Mutating a nanobody against a YdhG-like protein

A tyrosine on one loop of the target, a YdhG-like domain-containing protein from Bacteroidota, sits among a cluster of side chains from the starting nanobody. All structures and binding effects described here are predicted by computation, and none has been measured.

Target sequence: MKKPADTNIYIASFPDDIRIMLEELRHTIIQAAPHATEIISYGMPAYKQHGVLVYFAAQSKHIGFYPGAKAIEVFANELTPYDTSKGTIRFCIDAPLPLELVTRITQFRVKDDQALFELKKAKKSKK

Starting nanobody: EVQLVESGGGLVQAGGSLRLSCVASGIYNDLLFMAWYRQPPGNERDWVATIIDELLLYADSVKGRFTVSRDNAKNTLYLQMNSLEPEDTATYYCWDAWERIWGQGTLVTVSS

In silico complex, binder last:
Amino acid sequence: MKKPADTNIYIASFPDDIRIMLEELRHTIIQAAPHATEIISYGMPAYKQHGVLVYFAAQSKHIGFYPGAKAIEVFANELTPYDTSKGTIRFCIDAPLPLELVTRITQFRVKDDQALFELKKAKKSKK
Amino acid sequence: EVQLVESGGGLVQAGGSLRLSCVASGIYNDLLFMAWYRQPPGNERDWVATIIDELLLYADSVKGRFTVSRDNAKNTLYLQMNSLEPEDTATYYCWDAWERIWGQGTLVTVSS
């Protein structure tokens, strides 16, 4: 796949039914992380504050949502209906996206990203 | 402690092929979010390709010529490079995006 110049171009490359799901996911992430910058990273949409909060990409039979390992651990009980692995949640394209869960995971990542930034800042300012 | 070690680089004539390997050592989960980068002499590292889950993504400059694959039983990521051009000359690095670890690099030189 060609690396898209922006998220609009990325989403436009998919069939209508997939585009609708990707736009739902995109809108949900933007609402949950209103200060994040939308970028393309590793060839897929990503949302960055100090670091990248989440990525997503359409795969052949699912939409991948990639909030990282800590988010998977924190939300483990709510993620039991979904297929997961390290840093990865797989949403079947035949089912509605769990947009409220996506919101809460993204909000968690916003807080965790800020906490990590403050920790790194404290280490640099050690004296 | 996880390390990534690239190998398979060398000198090849234009039009030739090479296969690079990146072996992960230590206790390692699946190679779920990995990338290849390359650093041409005197230049910055450029993204080449990504594997995330089962999805393969390529930079325009290598699409159709390079293929990423993964063998989890061997903890190894591969980059098959075909139809090599002199512009492909670079040190090639593998990168684990979840662990944020670089390999040491393997030099590929493509002569005309």

Residues are numbered sequentially along each chain, not by an antibody scheme. The tyrosine is target Tyr42, surrounded by binder Phe33, Ala35, Trp47, Thr50, Trp95 and Ala97. The binder's CDR2 loop lies against target Met44, Gln59 and Tyr66, while CDR1 and CDR3 meet the target loop around Lys86. Each trial mutates the running best, initially the starting nanobody, and is compared with it.

1. What do N29G and L32Y do in CDR1? The pair is predicted to be strongly deleterious. Binder Asn29 has no stable contact, while Leu32 rests against target Ser85 and Lys86. The variant cannot be placed reliably on the target. A tyrosine ring may be too bulky beside that loop, though the flexibility of glycine could also contribute.

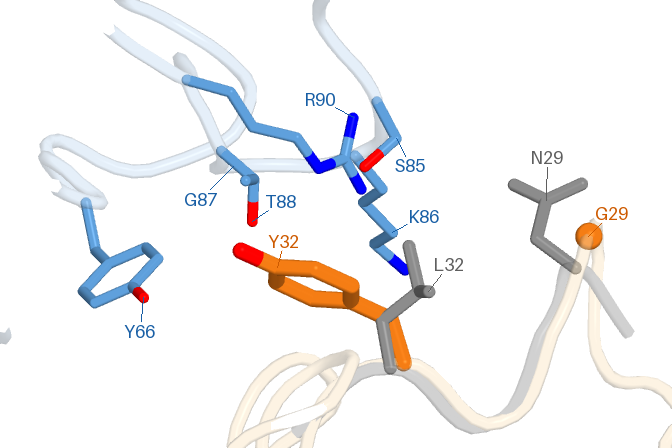
L32Y and N29G overlaid on the earlier pose near target Ser85, Lys86 and Thr88, with old side chains gray, new ones orange and target residues blue. Only one of the repeated predictions is pictured each time, with dashes for its possible hydrogen bonds; the text goes by what most predictions agree on, which may be fewer bonds.

2. How does the binder fare with D30S, L57N and A97V, one in each CDR? The combination is predicted to be damaging. Binder Ser30 gains contact with target Lys86, and Val97 meets target Tyr42 as alanine does. However, Asn57 only grazes target Met1, where leucine lies against both Met1 and Gly43. The binder shifts, and its Phe33 and Ala35 leave Tyr42, which may explain the cost.

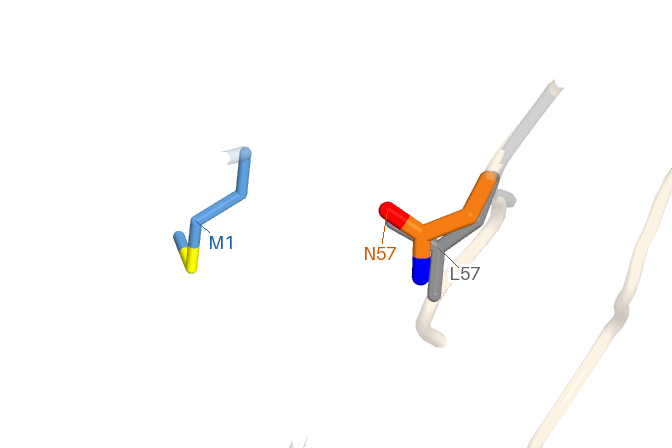
L57N beside target Met1, with the old binder overlaid on the new pose.

3. What if I52Y and E54Y put two tyrosines into CDR2? This is predicted to be severely damaging. Binder Tyr52 keeps isoleucine's contact with target Tyr66 but loses Met44 and a backbone hydrogen bond to Gln59. Binder residue 54 trades a faint contact with target Gln59 for one with Arg90. The pose moves and binder Phe33 also leaves Met44, suggesting that the rings cannot both fit the original arrangement.

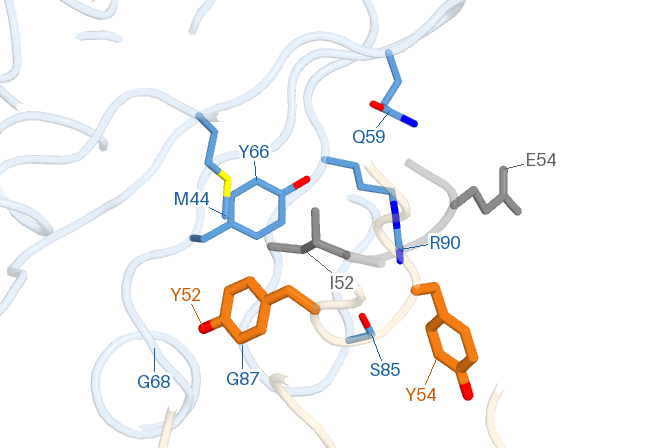
I52Y and E54Y with target Met44, Gln59, Tyr66 and Arg90.

4. What follows from L55V alone? It is predicted to be highly deleterious. Binder Leu55, in CDR2, hydrogen-bonds through its backbone to target Gln59, and the valine variant has no dependable pose. Valine has the same backbone groups, so the contact alone does not explain this. Branching close to the main chain may favor a different loop shape.

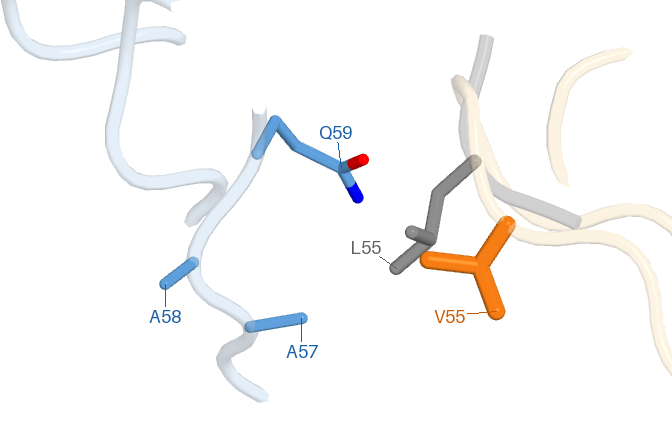
L55V beside target Ala57, Ala58 and Gln59.

5. How does L57N behave by itself? The mutation is predicted to be very damaging here. Binder Asn57 keeps leucine's contact with target Met1 but loses Gly43. As the binder shifts, CDR1 picks up contacts with target Lys86 and Gly87, while binder Ala35 and Trp47 come away from target Tyr42. In this version of CDR2, leucine may help keep the binder seated around that tyrosine.

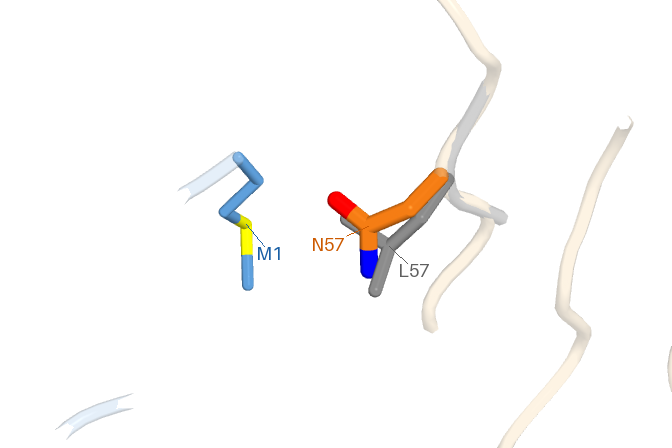
L57N and target Met1, with the old binder superimposed on the new pose.

6. What happens when E99F changes CDR3? The change is predicted to be strongly deleterious. Binder Glu99 forms a salt bridge with target Lys86, and with phenylalanine no trustworthy pose emerges. An uncharged ring cannot pair with lysine as a carboxylate does, so the missing salt bridge is a likely cause.

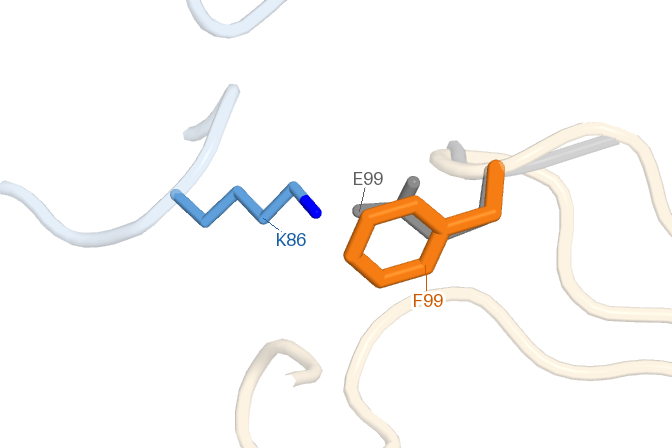
E99F near target Lys86, with the variant overlaid on the earlier pose.

7. What comes of combining L32F, I52M and D53K? Together they are predicted to be severely damaging. Binder Leu32 and Ile52 both lie against the target, while Asp53 hydrogen-bonds to target His62 and forms a salt bridge with Arg90. The variant's placement is uncertain. Lysine could be repelled by that arginine, but its effect cannot be separated from those of the other mutations.

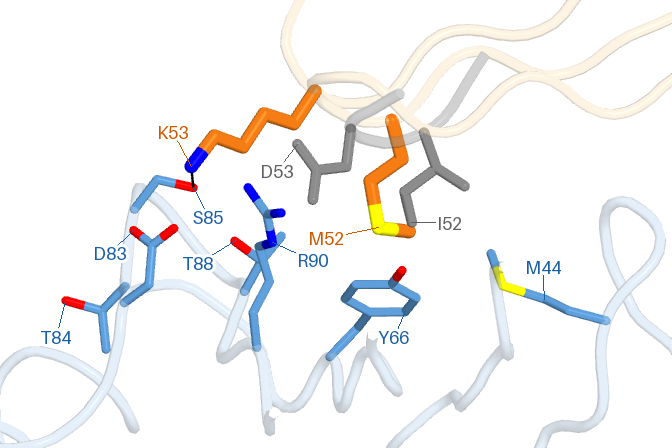
D53K and I52M with target Met44, Tyr66, Thr88 and Arg90.

8. How do F33L and I52P act together? They are predicted to be highly deleterious. Binder Phe33 spans target Tyr42, Met44 and Tyr55, and binder Ile52 covers the neighboring Met44 and Tyr66. No reliable pose is found for the variant. Leucine may fill this largely hydrophobic patch less well than a flat ring, although the trial does not isolate either mutation.

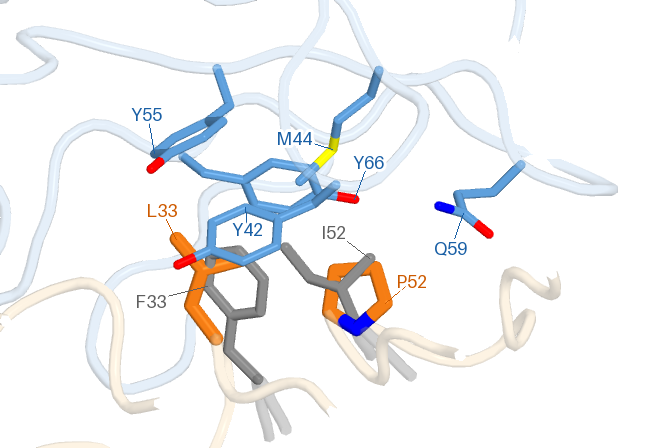
F33L and I52P among target Tyr42, Met44, Tyr55 and Tyr66.

9. What is the effect of Y58W at the end of CDR2? It is predicted to be very damaging. Binder Tyr58 only brushes target Met1, Lys2 and Lys3, yet the tryptophan variant cannot be positioned with confidence. Such light contacts do not account for the result. The larger ring might disturb the nanobody's own structure.

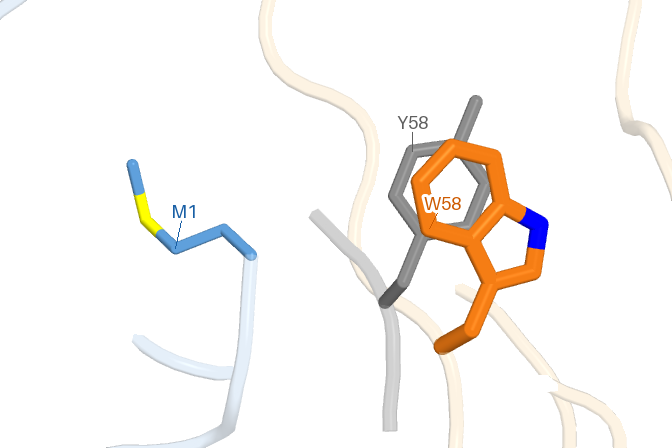
Y58W beside target Met1.

10. What does L32M do alone? This mutation is predicted to be strongly deleterious, so the starting nanobody is still the running best. Binder Leu32 sits against target Ser85 and Lys86, whereas methionine merely skims them, along with Thr88 and Arg90. Binder Trp47 also loses target Lys3 and Tyr42. A flexible, nonpolar chain seems to give up leucine's fit while offering this polar loop little in return.

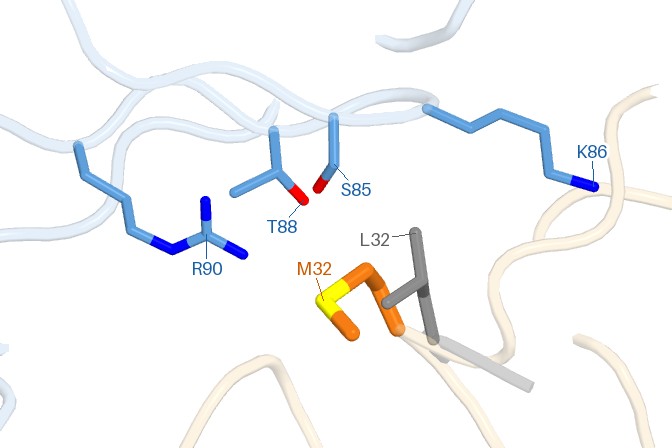
L32M with target Ser85, Lys86, Thr88 and Arg90.

11. What about L32E with A97V? The pair is predicted to be strongly advantageous and becomes the running best. Where leucine offers only packing, binder Glu32 hydrogen-bonds to target Ser85 and Thr88 and to the backbone of Lys86 and Gly87. A carboxylate suits such a cluster of hydroxyls and backbone amides. Binder Val97 stays against target Tyr42, while CDR2 loses hydrogen bonds to target Gln59 and His62. The glutamate network is a plausible source of the gain, but valine may share the credit.

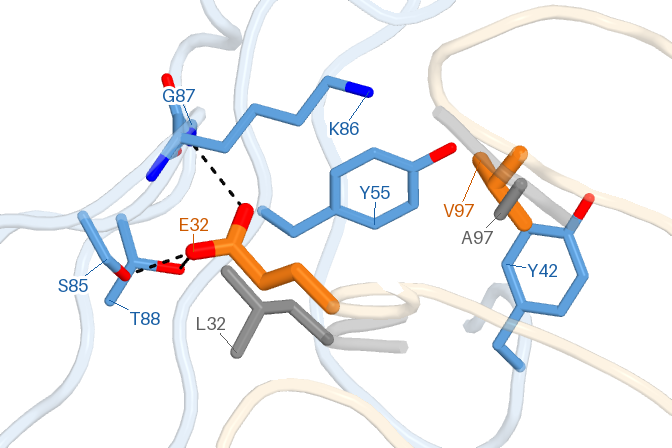
L32E and A97V with target Tyr42, Tyr55 and the loop from Ser85 to Thr88.

12. How does this running best respond to I52A? The mutation is predicted to be damaging and is not kept. Binder Ile52 presses on target Met44 and Tyr66, while alanine hardly reaches Met44 and Gln59. Binder Phe33 and Trp95 also lose their packing against target Tyr42. A methyl group is probably too small to cover Met44 and support the neighboring contacts.

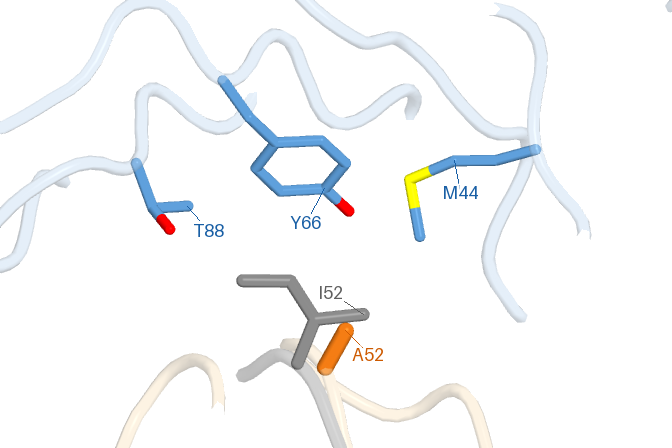
I52A near target Met44, Tyr66 and Thr88.

13. What results from pairing I52P with E99D? The outcome is predicted to be highly deleterious. Binder Pro52 retains target Met44 but gives up Tyr66, and binder Leu57 comes off target Gly43. Binder Asp99, though shorter than glutamate, preserves the salt bridge to target Lys86. These modest changes do not reveal which mutation causes so large a drop.

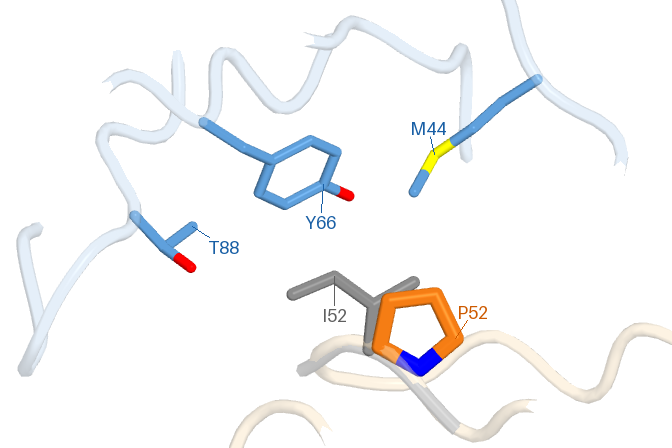
I52P with target Met44, Tyr66 and Thr88.

14. And if I52P comes with R100L? This pair is also predicted to be severely damaging. Binder residue 100, in CDR3, has no lasting target contact as arginine or leucine. Again Pro52 keeps only target Met44, and binder Leu57 loses target Gly43. The repeated pattern suggests that proline sits poorly in this version of CDR2, although both trials include a second mutation.

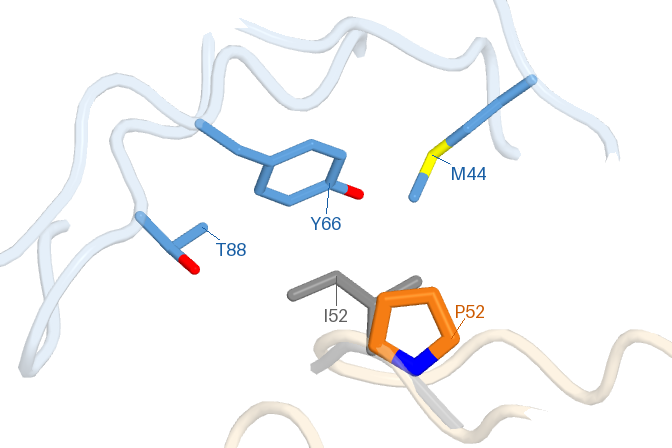
I52P beside target Met44, Tyr66 and Thr88.

15. What do N29S, L56P and L57N do as a set? They are predicted to be beneficial, and all three join the running best. Binder residues 29 and 56 make no persistent target contact before or after. Binder Asn57 stays on target Gly43 and adds a hydrogen bond to the backbone of Tyr42, which leucine's side chain cannot make. Binder Tyr37 also bonds to Tyr42, and CDR2 regains bonds to target Gln59 and His62. Since L57N alone harms the starting nanobody, the adjacent Pro56 or the other accumulated mutations may be what positions its amide.

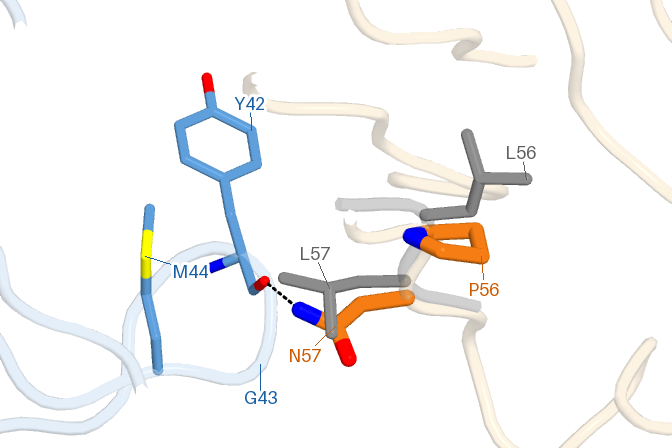
L57N and L56P alongside target Tyr42, Gly43 and Met44.

16. What does I52P do by itself at this stage? It is predicted to be advantageous and is carried forward. Binder Pro52 holds target Met44 while giving up isoleucine's contact with Tyr66 and its backbone bond to Gln59. Nearby, binder Glu54 now lies against target Gln59 and hydrogen-bonds to the backbone of Ser60. Proline restricts the main chain, and with Pro56 and Asn57 present it may favor a loop shape that fits. That would explain the contrast with the earlier Pro52 variants, which lack both.

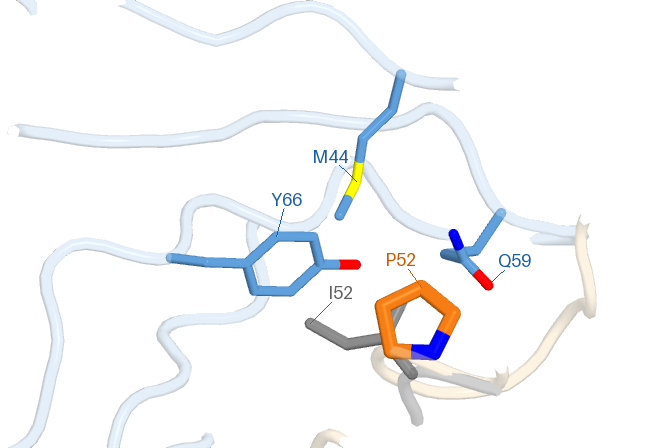
I52P with target Met44, Gln59 and Tyr66.

17. How do P52V and L55A change the picture? The pair is predicted to be deleterious, leaving the running best unchanged. Binder Val52 reaches target Tyr66 as well as Met44. Binder Ala55 keeps its backbone bond to target Gln59 but lacks leucine's packing there, and binder Glu54 loses its own backbone bond to Gln59. A looser loop, poorer cover of Gln59 or both could be responsible.

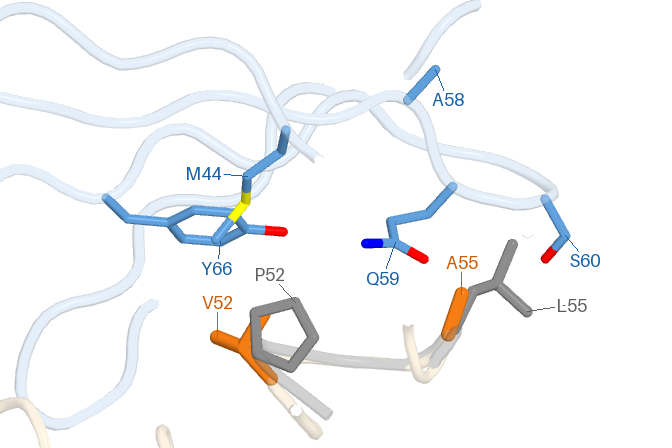
P52V and L55A with target Met44, Gln59, Ser60 and Tyr66.

The best design overall comes from trial 16. It carries N29S, L32E, I52P, L56P, L57N and A97V, a combination predicted to be strongly beneficial relative to the starting nanobody.

Final sequence: EVQLVESGGGLVQAGGSLRLSCVASGIYSDLEFMAWYRQPPGNERDWVATIPDELPNYADSVKGRFTVSRDNAKNTLYLQMNSLEPEDTATYYCWDVWERIWGQGTLVTVSS

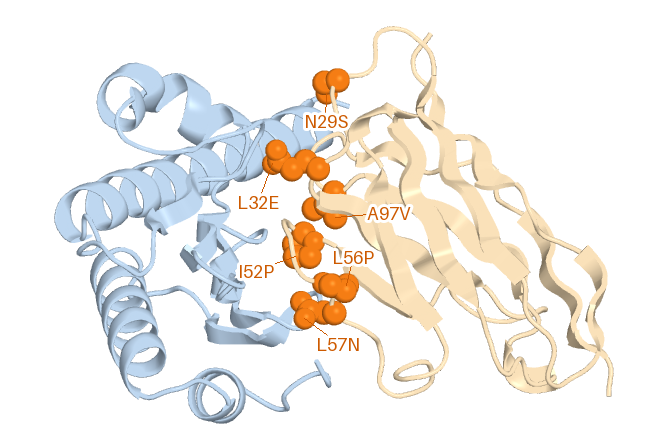
The whole final complex, with the target pale blue, the binder pale orange and side chains that differ from the start as orange spheres.

What does this target want from a binder? The predictions favor enclosing target Tyr42 with aromatic and compact side chains. Binder Phe33, Ala35, Trp47, Thr50 and Val97 supply the packing, and Tyr37 and Trp95 add hydrogen bonds. Binder Phe33 and Trp98 extend this cover over target Met44, Tyr55 and Tyr66.

They also favor acidic binder residues at the polar parts of the site: Glu32 for the target loop from Ser85 to Thr88, Asp53 for target His62 and Arg90, and Glu99 for target Lys86. In CDR2, the preferred arrangement has binder Pro52 on target Met44, Leu55 on target Gln59 and Asn57 at the backbone of target Tyr42. Pro52 and Asn57 depend on context, appearing in improved designs only when Pro56 and the other retained mutations are present.

The predictions argue against methionine at binder position 32, alanine at 52, valine at 55, tryptophan at 58 and phenylalanine at 99. Rings at 32, 52 or 54, leucine at 33 and lysine at 53 also look unfavorable, though that evidence comes only from combined mutations.